The target was a cyclic-phosphate processing receiver domain-containing protein from Pseudomonadota.

Target sequence: MWLLIDDVRDLNADAIARTPEAGQRLLASGPWACLCLDHDLGTDQTGLDVLHWAIGHDCLPQRVQLVTTNLTARSKMAAALHAAGYNSADGLNFKHTDGVNS

Starting antibody Fv (heavy chain H: and light chain L:, each numbered sequentially; target residues carry no prefix): VH: QVQLVQSGAEVKKPGSSVKVSCKASGYTSNKLLQEWVRQAPGQGLEWMGIILPADGIMDYNQRFKGRVTITADESTSTAYMELSSLRSEDTAVYYCARSTPPFGFALGLWGQGTLVTVSS VL: DIVMTQTPLSLSVTPGQPASISCRSSQSLRYSYGKYGLHWYLQKPGQSPQLLIYEASNRASGVPDRFSGSGSGTDFTLKISRVEAEDVGVYYCMQDLGDHDTFGQGTKLEIK

In silico complex, binder last:
């Protein structure tokens, strides 16, 4: 199942969280196959916040897709994903490369 | 120990371009953020842009967008910043800096700086 | 852009006395997981900036314990419990939450 965290858009996903708090609750309720994550969520909390929270709570899905157009935020989110053991061939689609044990 | 070693000082004419290099010596990862920051004489620090070399994701301060290009060459562990259409106001020391574990996005490693002087 | 405002812009301190530098942001720098995207750098005369404090309150490696950072939300403080001659330079705060990283104007610390 795919989870989208995006305050505005209706991308192709099985569940959509419109707020960072709802996104965190759904991530914790997992498991999810993929998280599609935007940065600007219309609040002081951002997609980067949610990403760090998910890493700290060990509930990040095997796959993460960065759907933000904010390139500074995307670079920071990608760096955080790399530090958590994720890699990408296109800078948008990230997969955990050290196996699954979370 | 990792060091960032930058290319030497340059004197440029208005309207020309400058390309500053920043080479990482020692172990470093292309998965760490690298930023460019400049400092005009007697002035504070101004953020120019950012690159994540592993993924080729880069962005620039809106003030410089259209004039600045940031690139990285993985084979030589070297990043570049090119500033075009130089003006006298671009006279500054240009720094490269990197985030380093465990400091999050803080810039734990800085190059020695490259003085670029723009004069007619 | 998030505006970072430092006060004072200049500080003259007798050796052995404390110093305090304030940094205020135009928006909250708090991440939801309790960390702050606020960092402090020292640029000694003729040198590159060096990291002192990361995430508001953590000392970087090799930074003496007389340096401390505190604050939350939009208001942050760097303190030096006893200023030494080697502490001379310009102190900058920086934020990493906005679309661009931005710095405060700098605070020049001198020994009187």
């Amino acid at each position: 199942m795919w989870l989208l965290i995006d305050d505005v858009r209706d991308l192709n996903a099985d569940a959509i969280a419109r707020t960072p708090e709802a996104g965190q609750r759904l991530l914790a309720s997992g498991p999810w196959a993929c998280l599609c994550l935007d940065h600007d969520l219309g609040t002081d909390q951002t997609g980067l916040d949610v990403l760090h929270w998910a890493i700290g709570h060990d509930c990040l899905p095997q796959r993460v897709q960065l759907v933000t157009t904010n390139l500074t935020a995307r670079s920071k989110m990608a760096a955080a994903l790399h530090a958590a053991g994720y890699n990408s061939a296109d800078g948008l689609n990230f997969k955990h490369t050290d196996g699954v044990n979370s | 120990q990792v060091q960032l070693v930058q290319s030497g000082a340059e004197v440029k004419k208005p309207g020309s371009s400058v390309k500053v290099s920043c080479k990482a010596s020692g172990y470093t990862s292309n998965k760490l953020l690298q930023e460019w920051v400049r400092q005009a004489p007697g002035q504070g620090l101004e953020w120019m842009g950012i690159i994540l070399p592993a993924d080729g994701i880069m962005d620039y301060n809106q003030r410089f967008k259209g004039r600045v290009t940031i690139t990285a060459d993985e084979s030589t562990s070297t990043a570049y910043m090119e500033l075009s259409s130089l003006r006298s106001e671009d006279t500054a020391v240009y720094y490269c800096a990197r985030s380093t574990p465990p400091f999050g996005f803080a810039l734990g490693l800085w190059g020695q700086g490259t003085l670029v002087t723009v004069s007619s | 852009d998030i505006v970072m405002t430092q006060t004072p812009l200049s500080l003259s301190v007798t050796p052995g006395q404390p110093a305090s530098i304030s940094c205020r942001s135009s928006q909250s720098l708090r991440y939801s997981y309790g960390k702050y995207g606020l960092h402090w750098y020292l640029q000694k005369p003729g040198q590159s900036p060096q990291l002192l404090i990361y995430e508001a309150s953590n000392r970087a490696s090799g930074v003496p314990d007389r340096f401390s950072g505190s604050g939350s939300g939009t208001d942050f403080t760097l303190k030096i419990s006893r200023v030494e001659a080697e502490d001379v330079g310009v102190y900058y705060c920086m934020q990493d939450l906005g679309d661009h990283d931005t710095f405060g104007q700098g605070t020049k610390l001198e020994i009187k």

Every structure and every effect on binding below was a computational prediction, and none was measured.

## Variant 1

Per the model, H:L52Q with H:F105V probably lowered affinity. H:Leu52 had rested against Ser75, Ala78 and Ala79 on a target helix, whereas glutamine met only Leu71, in an altered pose. H:Phe105 had spanned Leu48, His52 and Lys76, and the shorter valine kept only Lys76. Either loss of nonpolar packing could have contributed. The starting design remained the parent.

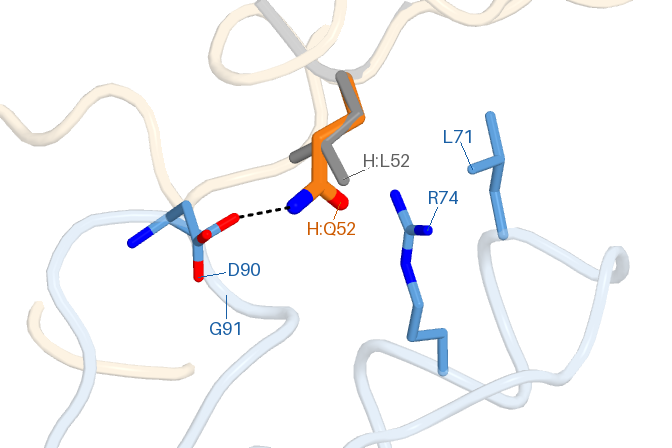
H:L52Q near Leu71, Arg74 and Gly91, with the old binder laid onto the new pose, the old side chain gray, the new one orange and target residues blue. Throughout, dashed lines are the polar contacts of just the one model drawn; a bond that most other predictions lack is treated as absent in the text.

## Variant 2

Tried H:L52D with H:I57V; predicted binding dropped sharply, and no reliable pose emerged. Aspartate would have put a charge beside Ala78 and Ala79, while valine shortened a side chain that lay against Arg74 and Ser75. Burying the charge seemed the likelier cost, though neither change was tested alone.

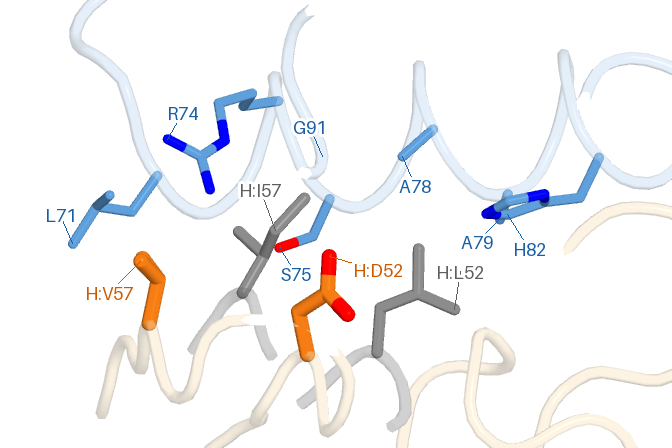
H:L52D and H:I57V with Arg74, Ser75, Ala78 and Ala79.

## Variant 3

Introduced together, H:K31D and L:S32D were a large setback for predicted binding. H:Lys31 had touched His82 and hydrogen-bonded to Asn87. L:Ser32 had sat against Gln45 and Asp49, bonding to the latter through its backbone. The variant could not be placed with confidence, so repulsion between L:Asp32 and Asp49, or loss of the Asn87 bond, could only be inferred.

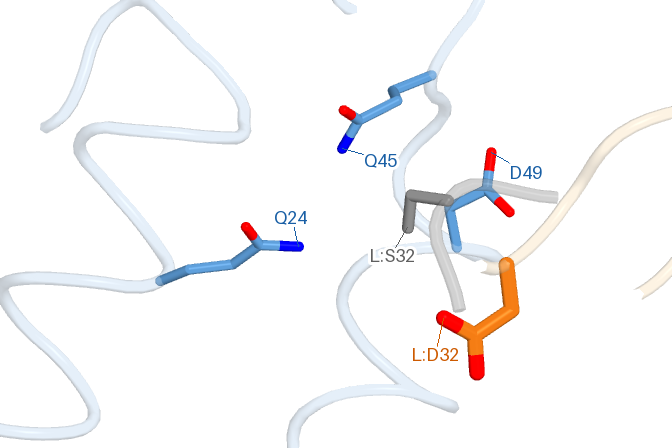
L:S32D near Gln45 and Asp49, with the variant laid onto the parent's pose.

## Variant 4

According to the model, H:L33W probably weakened affinity greatly. H:Leu33, in CDR-H1, had fitted against Ser75, Lys76 and Ala79, and this change alone left the pose uncertain. Tryptophan is also hydrophobic, which suggested that its ring system was too bulky for the space beside the helix.

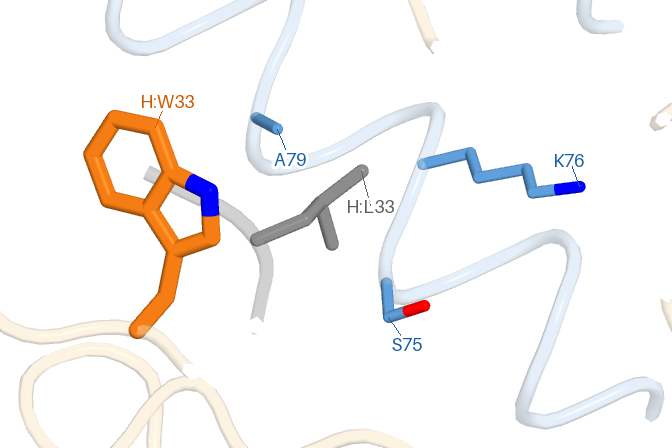
H:L33W near Ser75, Lys76 and Ala79, with the variant laid onto the parent's pose.

## Variant 5

Tried H:P101S with L:S32Y; binding rose, per the model. Neither proline nor serine at H:101 touched the target consistently. L:Tyr32 kept serine's contacts with Gln45 and Asp49, including the backbone hydrogen bond, while H:Phe105 lost contact with His52. These contacts did not explain the gain, although a broader side chain at L:32 or a more flexible CDR-H3 might have helped. Both changes were carried forward in the new parent.

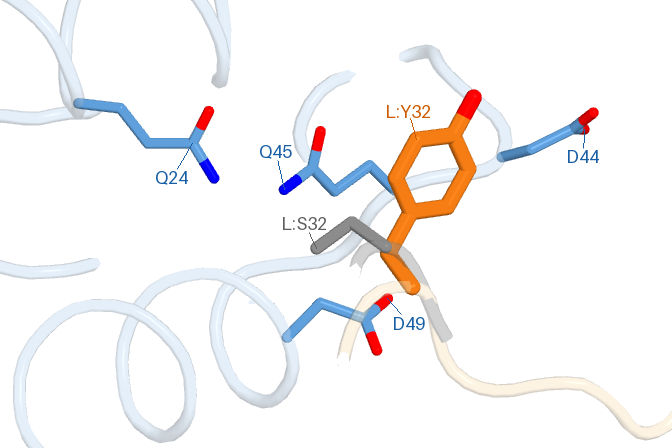
L:S32Y with Gln24, Asp44, Gln45 and Asp49.

## Variant 6

Introduced into this parent, H:F105Y was a predicted improvement. The CDR-H3 phenylalanine had leaned on Leu48 and Lys76. Tyrosine lay against His52 and Lys76, adding hydrogen bonds to His52 and the Lys76 backbone. Its hydroxyl apparently found polar partners while the ring continued to provide packing. This variant became the parent.

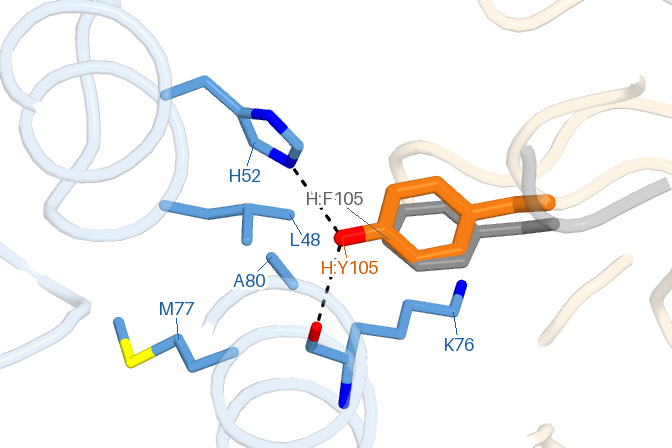
H:F105Y with Leu48, His52 and Lys76.

## Variant 7

Per the model, H:L33Y with H:I57L probably cut affinity severely, and the pose was unresolved. As with tryptophan earlier, an aromatic ring at H:33 may have crowded Ser75, Lys76 and Ala79. H:Ile57 had touched Leu71, Arg74, Ser75 and Gly91, so leucine's different branching could also have mattered.

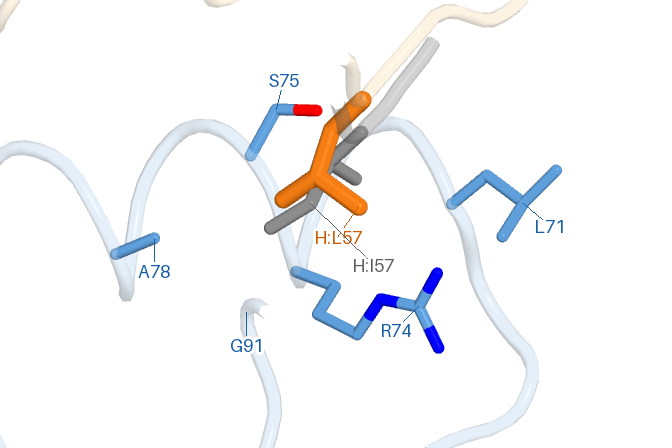
H:I57L with Leu71, Arg74, Ser75 and Gly91.

## Variant 8

Tried H:D59L with L:Y33L; computed binding fell steeply, leaving no dependable pose. H:Asp59 had contacted Leu71 and hydrogen-bonded to both the side chain and backbone of Thr72, bonds that a leucine side chain cannot make. L:Tyr33 had covered Asp49 and His52. Both changes removed polar groups near polar target residues, and their effects could not be separated.

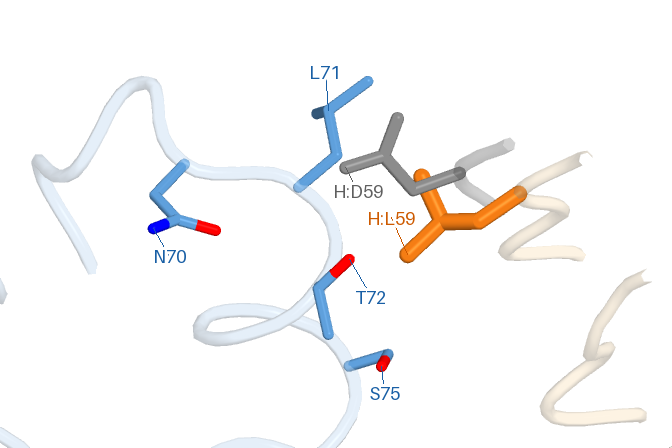
H:D59L with Asn70, Leu71 and Thr72.

## Variant 9

Made together, H:Y105N and L:Y33R were a major setback for modelled binding. Asparagine made no consistent contact, forfeiting the tyrosine's packing and hydrogen bonds at His52 and Lys76. L:Arg33 bonded to His57 instead of covering Asp49 and His52. Elsewhere, L:Tyr32 traded Asp44 for Trp53, H:Asp55 lost Phe94, and L:Tyr31 lost Leu48. The His57 bond apparently could not offset these losses.

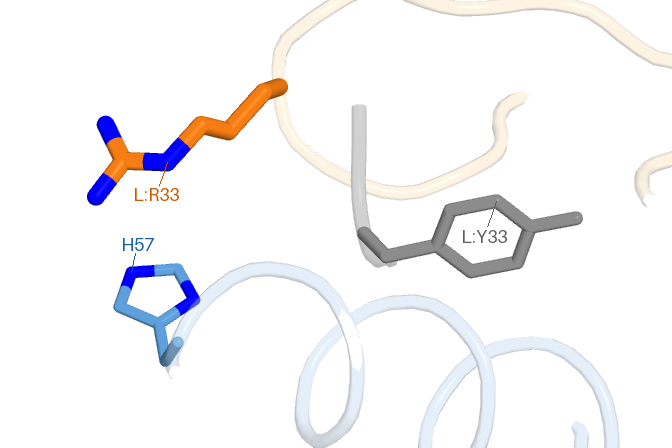
L:Y33R near His57, with the old binder laid onto the new pose.

## Variant 10

The model indicated that H:L52Y with L:Y31L probably lowered affinity by a wide margin. It gave no trustworthy pose. Tyrosine may have been too large for the spot H:Leu52 occupied against Ser75, Ala78 and Ala79. L:Tyr31 had touched Leu48, but the effect of replacing it was not isolated.

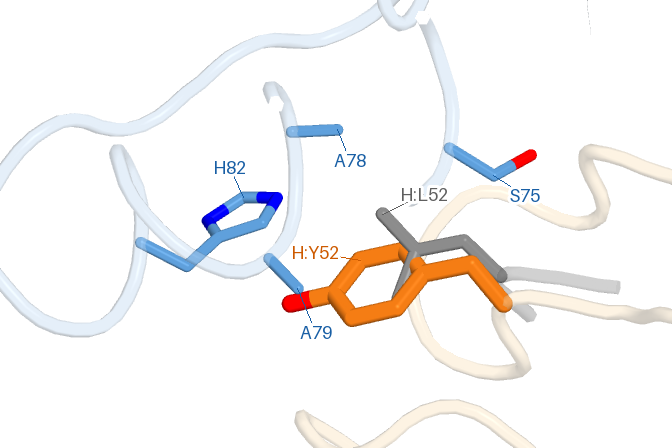
H:L52Y with Ser75, Ala78, Ala79 and His82.

## Variant 11

Tried L:Y32Q; binding dropped, per the model. The tyrosine had lain along Asp44, Gln45 and Asp49, with a backbone hydrogen bond to Asp49. Glutamine instead touched Gln24 and Trp53 and bonded to Gln45, while neighbouring L:Tyr33 also exchanged Asp49 for Trp53. This suggested that glutamine loosened the hold of CDR-L1 on Asp49.

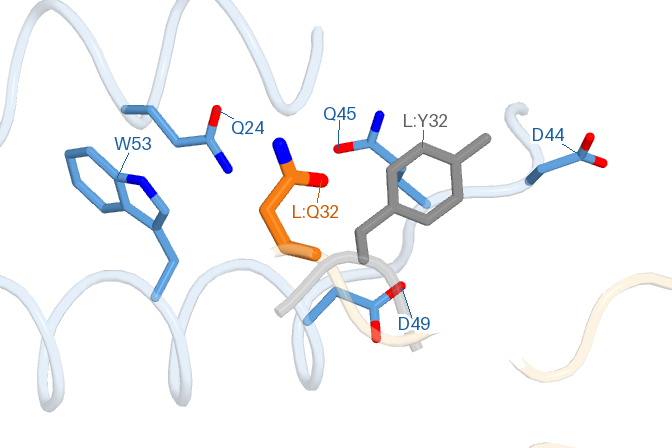
L:Y32Q with Gln24, Asp44, Gln45, Asp49 and Trp53.

## Variant 12

Introduced as a pair, H:L33P and L:Y33F were a large predicted setback. Proline kept Ala79 but lost Ser75 and Lys76. L:Phe33 met Trp53 and His57 in place of Asp49 and His52, and L:Tyr32 lost both its Asp44 contact and its backbone bond to Asp49. H:Ile57 gained a backbone bond to Ser75. Thinner packing on the helix and rearranged CDR-L1 contacts were both plausible causes.

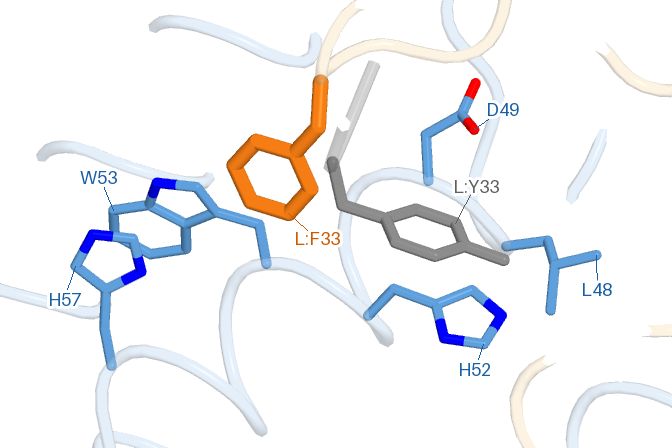
L:Y33F with Asp49, His52, Trp53 and His57.

## Variant 13

Per the model, L:D99N with L:D101E probably reduced affinity. Both CDR-L3 positions kept their interactions: L:Asn99 bonded to Asn70 and, through its backbone, to Thr72, while L:Glu101 retained the salt bridge with Lys76. These contacts therefore did not explain the decline. The cost may have been indirect, since CDR-L1 lost contacts with Asp44, Gln45 and Leu48 while gaining Trp53 and Gly56.

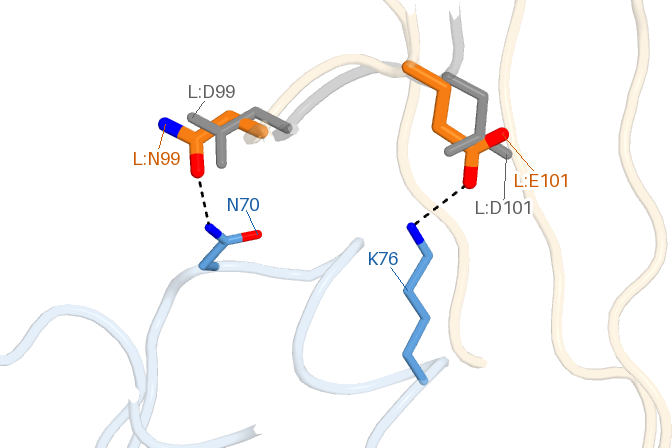
L:D99N and L:D101E with Asn70 and Lys76.

## Variant 14

Tried L:D99H with L:D101W; predicted binding fell heavily, and the binder had no convincing placement. Tryptophan could not replace the salt bridge from L:Asp101 to Lys76, and histidine may have disturbed the bonds to Asn70 and Thr72. Lost charge, added bulk or both could have been responsible.

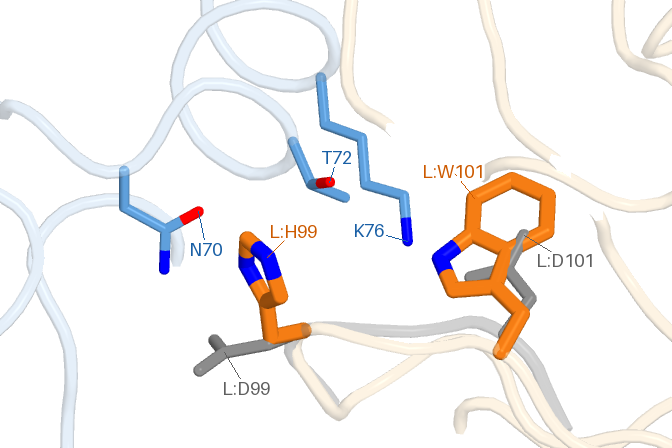
L:D99H and L:D101W near Asn70, Thr72 and Lys76, with the variant laid onto the parent's pose.

## Variant 15

Introduced together, L:Y31G and L:L97K improved predicted binding. L:Leu97 had made no lasting contact, whereas lysine formed a salt bridge with Asp49 and a hydrogen bond to the Asp44 backbone. L:Gly31 gave up tyrosine's contact with Leu48 but bonded to Gln45 through its backbone. H:Tyr105 picked up Leu48 and L:Ser28 bonded to Asp44, while L:Tyr32 lost Asp44 and Gln45, and H:Ile57 lost Leu71. A positive charge plausibly suited this acidic patch, and glycine may have made room, but neither change could be credited alone. Both were kept.

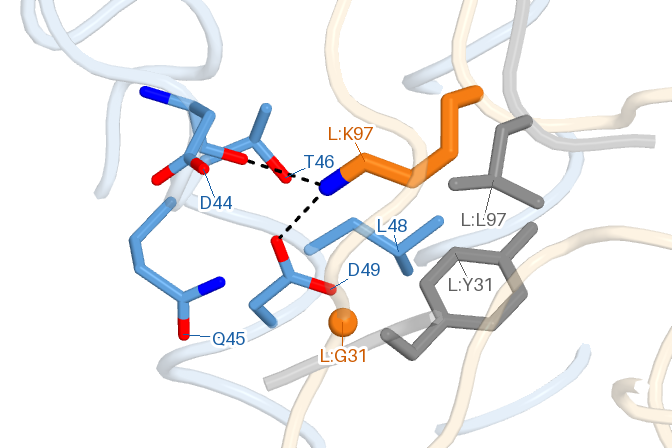
L:Y31G and L:L97K with Asp44, Gln45, Leu48 and Asp49.

## Best design

Variant 15 was the best overall, carrying H:P101S, H:F105Y, L:Y31G, L:S32Y and L:L97K. It was predicted to bind far better than the starting design, with a confidently modelled interface.

Final sequence: VH: QVQLVQSGAEVKKPGSSVKVSCKASGYTSNKLLQEWVRQAPGQGLEWMGIILPADGIMDYNQRFKGRVTITADESTSTAYMELSSLRSEDTAVYYCARSTSPFGYALGLWGQGTLVTVSS VL: DIVMTQTPLSLSVTPGQPASISCRSSQSLRGYYGKYGLHWYLQKPGQSPQLLIYEASNRASGVPDRFSGSGSGTDFTLKISRVEAEDVGVYYCMQDKGDHDTFGQGTKLEIK

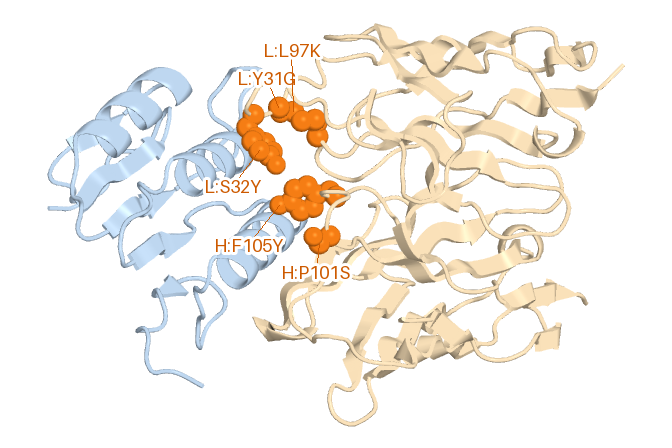
The whole final complex, with the target pale blue, the binder pale orange and side chains that differ from the start as orange spheres.

## What the predictions favored

Against the helix bearing Ser75, Ala78 and Ala79, the predictions favored medium-sized aliphatic side chains: H:Leu33, H:Leu52 and H:Ile57. Between His52 and Lys76 they favored H:Tyr105, a ring that could also hydrogen-bond, and the only gain traced to a single change.

Polar contacts flanked this packing. The favored design kept short acidic residues, with H:Asp59 at Thr72, L:Asp99 at Asn70 and L:Asp101 at Lys76, while H:Lys31 and H:Asp55 met His82. At the acidic patch it placed positive charges, L:Lys97 at Asp49 and L:Arg30 at Asp44, beside a small L:Gly31. L:Tyr32 covered Asp49 and His52, and L:Tyr33 ended against Trp53 and His57.

The predictions argued directly against tryptophan at H:33 and glutamine at L:32. With less certainty, because the changes came in pairs, they also favored avoiding tyrosine or proline at H:33, polar or aromatic residues at H:52, small side chains at H:105, negative charge facing Asp49, and replacement of the aspartates at H:59, L:99 and L:101.